Mutational variants of a minibinder against a calponin-homology domain

The starting design was a 91-residue, three-helix minibinder that laid its first two helices against a bilaterian calponin-homology (CH) domain-containing protein. All structures and binding effects described here, however plausible, were computed rather than measured.

Target sequence: MRAYTLSVLGKCTRDGGVPTDKDILEWANKKLSSNGKSSSIRSFQDRTISSASVVLDLIDTIKQGVVGIQLVKDDNSKEGKMDSAKYAITCGRKIGAGIYALPEDIVEVKPKMVMTVFACLMAQDFKMHSLI

Starting design: QSEEEAEEELILREMIRFFRAFADEMDEIEDDEHYELAMKGIIQALLIIEEIEEAMKKAKNEEERKKLREKLQKMLQAIIESVKEKAKKKQ

Structure prediction before any mutation:
């Protein structure tokens, strides 16, 4: 079985199984706004991604109780951003997302790698909430 | 930390290495004019890598894991070649 894990996302695309970067972006911003988060991103090059706070917010909207807000450091240093990125990846995997990016990909805002984090979270959201 | 969790972590690290090598090859394709094609190819690779990772966890011996690695390499290469072909048509 090939595209099975993300095939749920095909219900949102005309191709029937591969979301575009725009599909992922629209999902992320809608998920955040519909769940009381003030975060949003304009693209996968958005420098606000560097702090990992939007990734943690998304994870929190997908499965409540996994992200400990007292464990999220609001520290703009490179060290603080790395700690938050590592925590975000840990939390994402804890909810079942298949994350293949490194923390530095988030901190440095490498657009293709960042997009993959959001795509994997989208897939996990659909698996958990798309009624199977 | 169990032996099973340690083995799964090793498999994950290997999948990350495959994915990053794939992403590096995709970066060699003109990114400013073929950005959407490259992003689509990366999404397709994610689907395959996630599936192969699950299969690696279920593999019963190293011979099965070796076959899965070979399958993954072939599938990722096929995506790269498909993107290159489509990039030629868009010029």
């Amino acid at each position: 079985m090939r595209a099975y894990t993300l095939s749920v996302l095909g219900k949102c695309t005309r191709d029937g199984g591969v979301p575009t970067d725009k599909d992922i972006l629209e999902w992320a911003n809608k998920k955040l706004s519909s769940n009381g988060k003030s975060s949003s991103i304009r693209s996968f090059q958005d420098r606000t991604i560097s702090s990992a706070s939007v990734v943690l917010d998304l994870i929190d909207t997908i499965k409540q109780g996994v992200v400990g807000i007292q464990l999220v450091k609001d520290d703009n240093s490179k060290e603080g951003k790395m700690d938050s990125a590592k925590y975000a990846i840990t939390c994402g995997r804890k909810i079942g997302a298949g994350i293949y990016a490194l923390p530095e990909d988030i901190v440095e805002v490498k657009p293709k790698m960042v997009m993959t984090v959001f795509a994997c979270l989208m897939a996990q959201d659909f698996k958990m909430h798309s009624l199977i | 930390q169990s032996e099973e969790e340690a083995e799964e972590e090793l498999i994950l690290r290997e999948m990350i290495r495959f994915f990053r090598a794939f992403a590096d090859e995709m970066d060699e394709i003109e990114d400013d004019e073929h950005y959407e094609l490259a992003m689509k190819g990366i999404i397709q690779a994610l689907l395959i890598i996630e599936e192969i990772e699950e299969a690696m966890k279920k593999a019963k011996n190293e011979e099965e894991r070796k076959k899965l690695r070979e399958k993954l390499q072939k599938m990722l290469q096929a995506i790269i070649e498909s993107v290159k072909e489509k990039a030629k048509k868009k010029q």

Binder residues L12, M15, I16 and F19 of helix 1 and L46, I49, E50 and E53 of helix 2 surrounded target Y100. Binder R20 and D27 formed salt bridges with target D105 and K112, respectively, while binder M39, I42 and I43 covered the surface around target K112 and M115. All mutations below were in the binder.

1. R20→Q, I42→T and I49→L together were predicted to be deleterious. In helix 1, the salt bridge to target D105 became a hydrogen bond. In helix 2, residue 42 moved from target K112 to T116, and residue 49 only grazed target Y100. The lost charge pair may have mattered, although the whole binder also shifted. The starting sequence remained the working design.

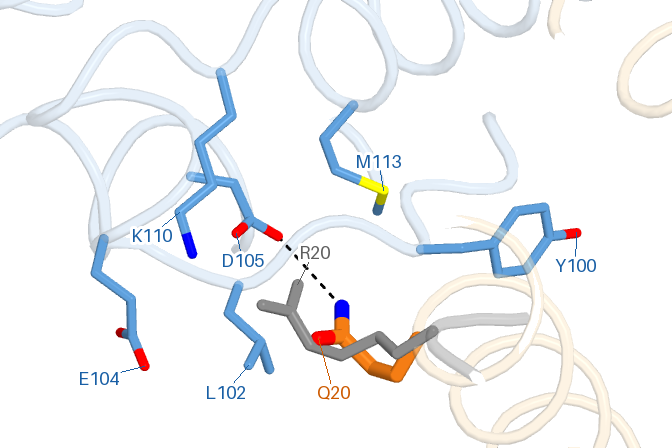
R20→Q, with the old side chain gray, the new one orange, and target residues including L102, D105 and K110 blue. Here and below, any dashes link polar atoms that lie close in one sampled model; a bond that most other predictions lack is treated as absent in the text.

2. For Q1→P, D24→A and E53→H, the predicted effect was positive. Positions 1 and 24 had no stable target contact before or after. In helix 2, histidine 53 kept the hydrogen bond to target Y100 and also rested against it, a plausible but unisolated source of the gain. This variant became the working design.

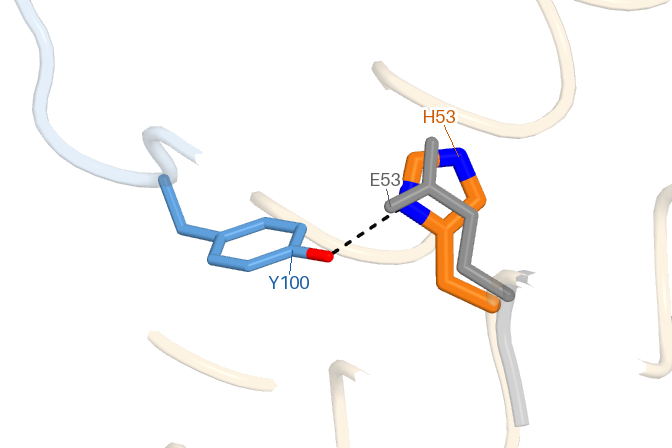
E53→H beside target Y100.

3. The combination of D27→Q, E36→K and E51→K was predicted to be strongly deleterious. The binder could no longer be placed reliably, so its new contacts were unknown. Of the original residues, only D27 had steadily engaged the target, through K112. Removing that salt bridge, the large shift toward positive charge, or both could have been responsible.

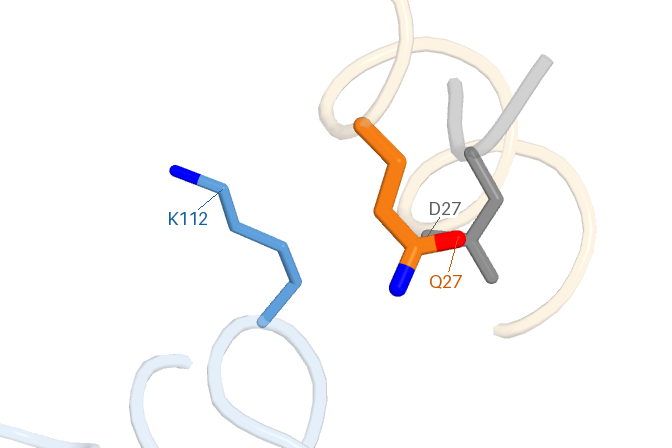
D27→Q with target K112.

4. L12→Q, E30→W and Y35→H had a negative predicted effect. Residue 12 left target Y100 and hydrogen-bonded to the I99 backbone, loop residue 30 traded a salt bridge with target K112 for packing, and residue 35 gained a hydrogen bond to target D21. The new polar contacts may not have repaid the loss of nonpolar cover on Y100.

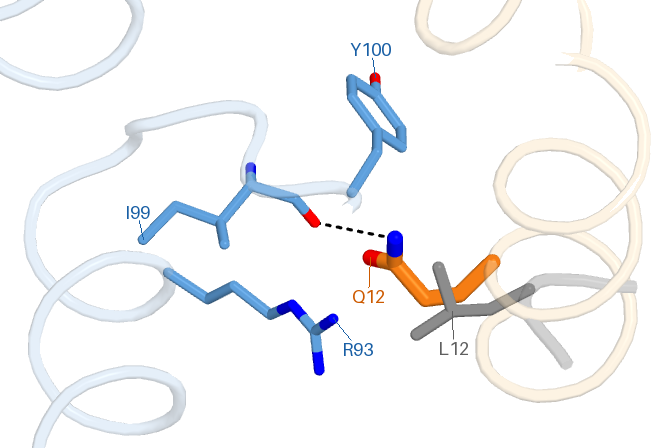
L12→Q among target R93, I99 and Y100.

5. I42→T, I43→L and E50→A, all in helix 2, were predicted to be beneficial. Threonine 42 stayed against target K112 and M115. Leucine 43 kept target M115 and exchanged V18 and P19 for I24, while residue 50 gave up a salt bridge to target K127. Leucine's different branching may have suited this nonpolar patch, though no mutation was tested alone. All three entered the working design.

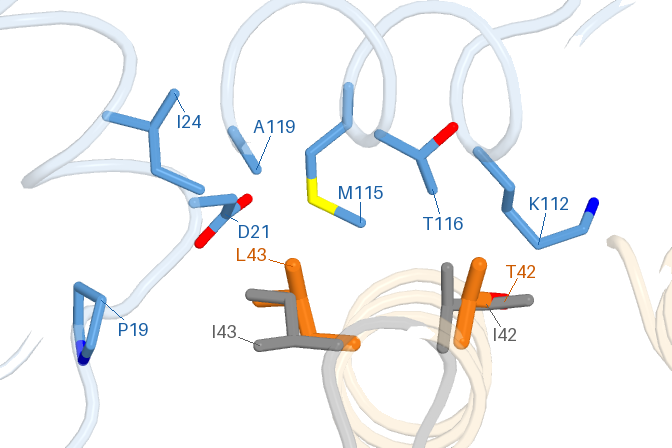
I43→L and I42→T near target I24, K112 and M115.

6. With D27→V, L46→F and A50→S, the predicted effect was negative. Valine 27 lost the salt bridge to target K112, and residue 50 remained at the fringe of target Y100. Phenylalanine 46 additionally reached target A119, but binder L43 lost target M115. The missing acid or crowding by the ring could explain the result.

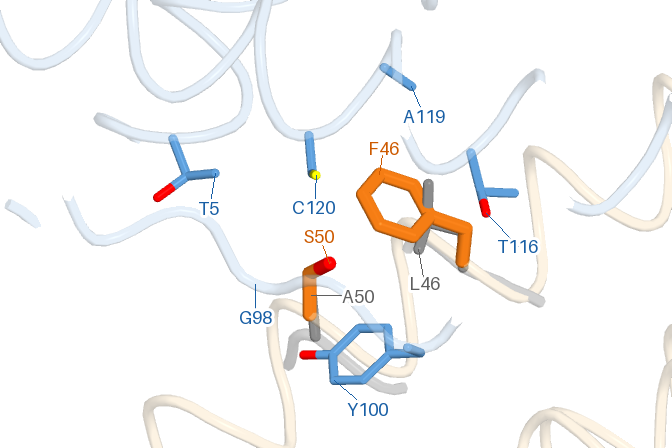
L46→F and A50→S with target Y100, T116, A119 and C120.

7. The variant carrying I49→V, E51→Q and K71→R was predicted to be neutral and was not retained. The smaller valine still met target Y100, suggesting some latitude in size there. Residue 51 went from contacting target A3 to brushing L6, and residue 71, in helix 3, stayed outside the interface.

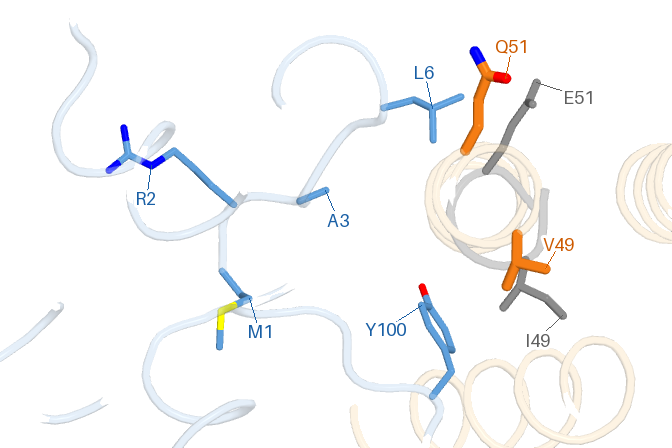
E51→Q and I49→V near target A3, L6 and Y100.

8. E33→P alone was predicted to be deleterious. Neither side chain made a lasting target contact, yet the binder moved: F19, M39 and T42 lost target M113, P111 and M115, respectively, while binder R20 and A23 gained contacts. Proline restricts the backbone and may have reshaped this loop between the two binding helices.

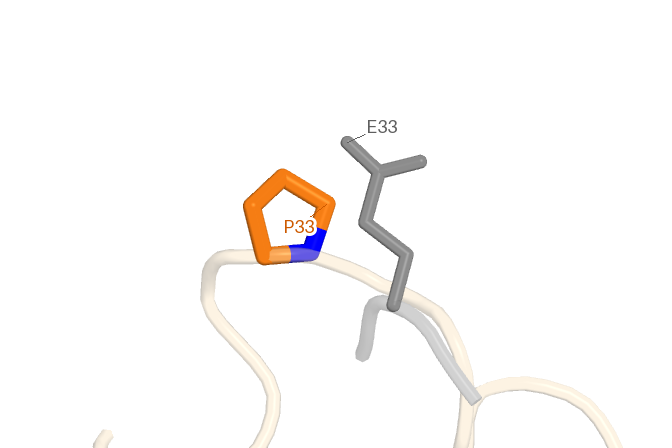
E33→P, with the old binder superimposed on the new pose and no target residue near enough to draw.

9. M26→F, I49→L and E51→Y gave a neutral prediction, leaving the working design unchanged. Residues 26 and 49 kept their respective target partners, K112 and Y100, whereas residue 51 lost target A3. Minding that other contacts also formed along helix 2, the first two sites appeared to accept alternative hydrophobic shapes.

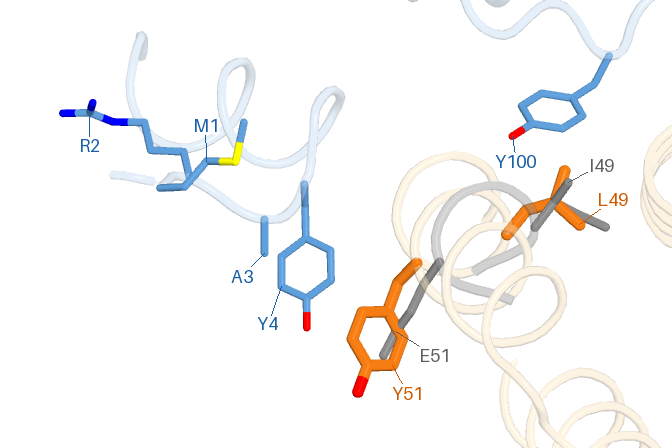
E51→Y and I49→L with target A3, Y4 and Y100.

10. For A23→Y, M39→W and T42→N, the predicted effect was strongly negative. Tyrosine 23 hydrogen-bonded to the target K112 backbone and tryptophan 39 to target D21. However, residue 39 lost target F44 and P111, and asparagine 42 scarcely reached target M115. The binder shifted and its I49 left target Y100, suggesting that the large rings disturbed the seating of both helices.

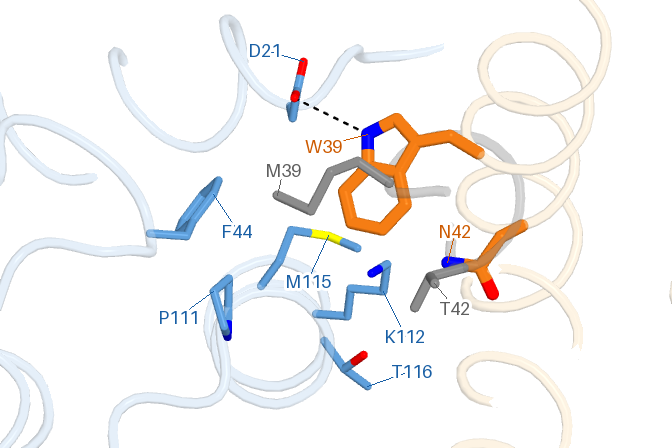
M39→W and T42→N among target D21, F44, P111, K112 and M115.

11. E30→Q, L43→T and L46→W were predicted to be strongly deleterious. Residue 30 had no persistent contact in either model. Threonine 43 exchanged target I24 and M115 for V18, and tryptophan 46 extended to target L9, P19 and A119. The binder moved, and its H53 no longer lay against target Y100. Excess bulk at 46 and reduced hydrophobic surface at 43 were both plausible causes.

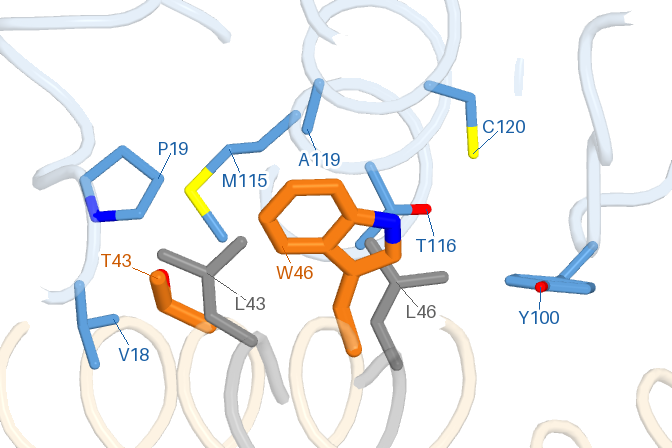
L46→W and L43→T near target V18, P19, Y100 and M115.

12. A variant with M39→L, L47→Y and E51→M had a negative predicted effect. Leucine 39 met target D21 but lost F44 and P111, which the longer methionine had reached. Tyrosine 47 remained on target L6, and residue 51 lost target A3. These contacts did not single out a cause.

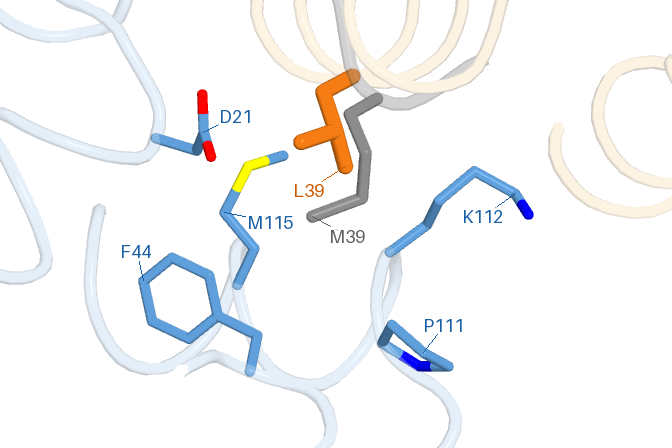
M39→L with target D21, F44, P111, K112 and M115.

13. The single mutation F19→M, in helix 1, was predicted to be beneficial. Methionine kept the same target partners, Y100, M113 and T116, while binder R20 and A23 gained contact with M113. Replacing a rigid ring with a flexible chain may have let the helix settle more snugly. The mutation joined the working design.

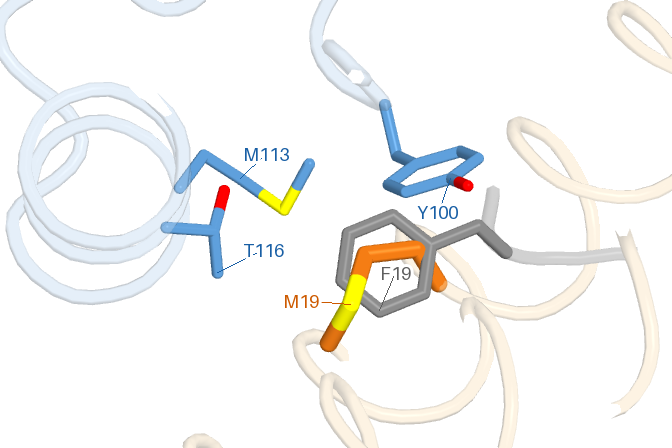
F19→M among target Y100, M113 and T116.

14. A23→V, M26→I and L47→I were predicted to be neutral and were not adopted. Valine 23 added target K112 to its M113 contact, and residue 26 stayed on K112. Isoleucine 47 kept target V18 but lost L6 and L9. These changes may have been minor or may have cancelled out.

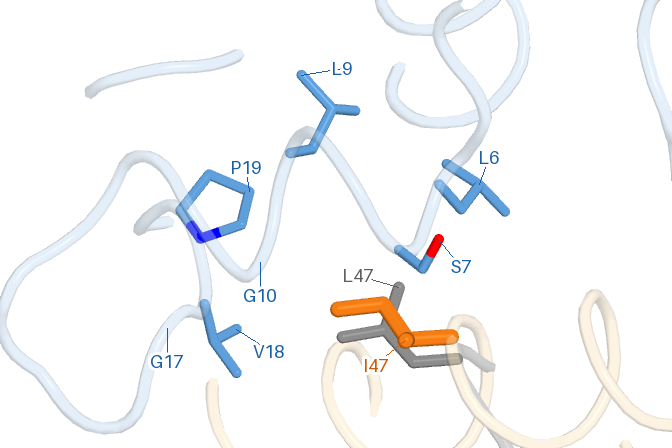
L47→I near target L6, L9 and V18.

15. For E30→F, the prediction was neutral, and the working design stood. The loop lost its salt bridge to target K112 and the ring found no stable partner, implying that this charge pair contributed little.

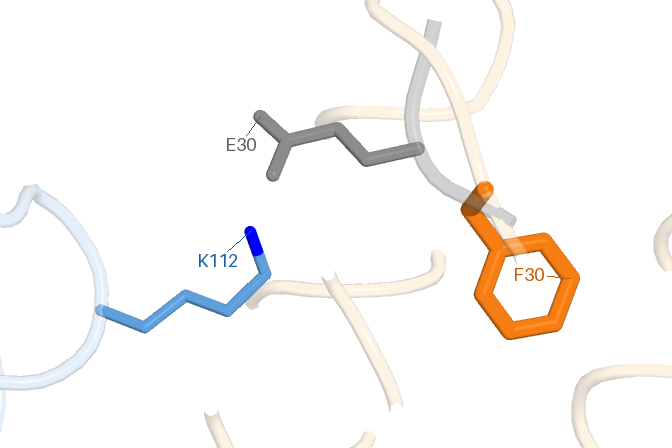
E30→F with target K112.

16. Together, A23→I, E30→S and M39→E had a neutral predicted effect and were not kept. Isoleucine 23 gained contact with target K112, to which serine 30 hydrogen-bonded in place of the salt bridge. Glutamate 39 lost target F44, P111 and K112 and sat near the similarly charged D21. The contacts did not explain this tolerance, unless residue 23 compensated.

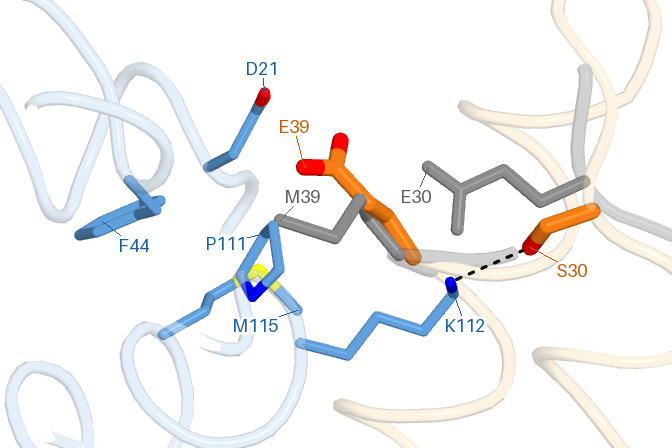
M39→E and E30→S near target D21, K112 and M115.

The best design, variant 13, carried Q1→P, F19→M, D24→A, I42→T, I43→L, E50→A and E53→H, and was predicted to be far better than the start.

Final design: PSEEEAEEELILREMIRFMRAFAAEMDEIEDDEHYELAMKGTLQALLIIAEIHEAMKKAKNEEERKKLREKLQKMLQAIIESVKEKAKKKQ

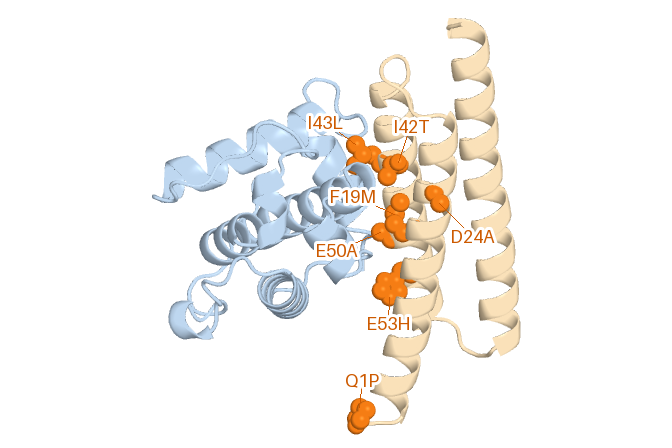
The final complex, with the target pale blue, the binder pale orange and side chains differing from the start as orange spheres.

Overall, the predictions favored a hydrophobic collar around target Y100, formed by binder L12, M15, I16, M19, L46 and I49, with H53 supplying both packing and a hydrogen bond. Methionine over phenylalanine at 19 was the only gain isolated to one mutation. Binder M39, the small T42 and the aliphatic L43 covered target M115, although the need for methionine at 39 remained uncertain. The favored designs kept a base at 20 for target D105 and an acid at 27 for target K112, whereas the acid at 30 was dispensable and positions 26 and 49 tolerated other hydrophobic residues. The predictions disfavored proline at loop position 33 and, within combined mutations, aromatic rings at 23, 39, 46 or 47 and polar residues at 12 or 43. They generally favored moderately sized side chains that preserved the seating of both helices over bulky ones that reached further.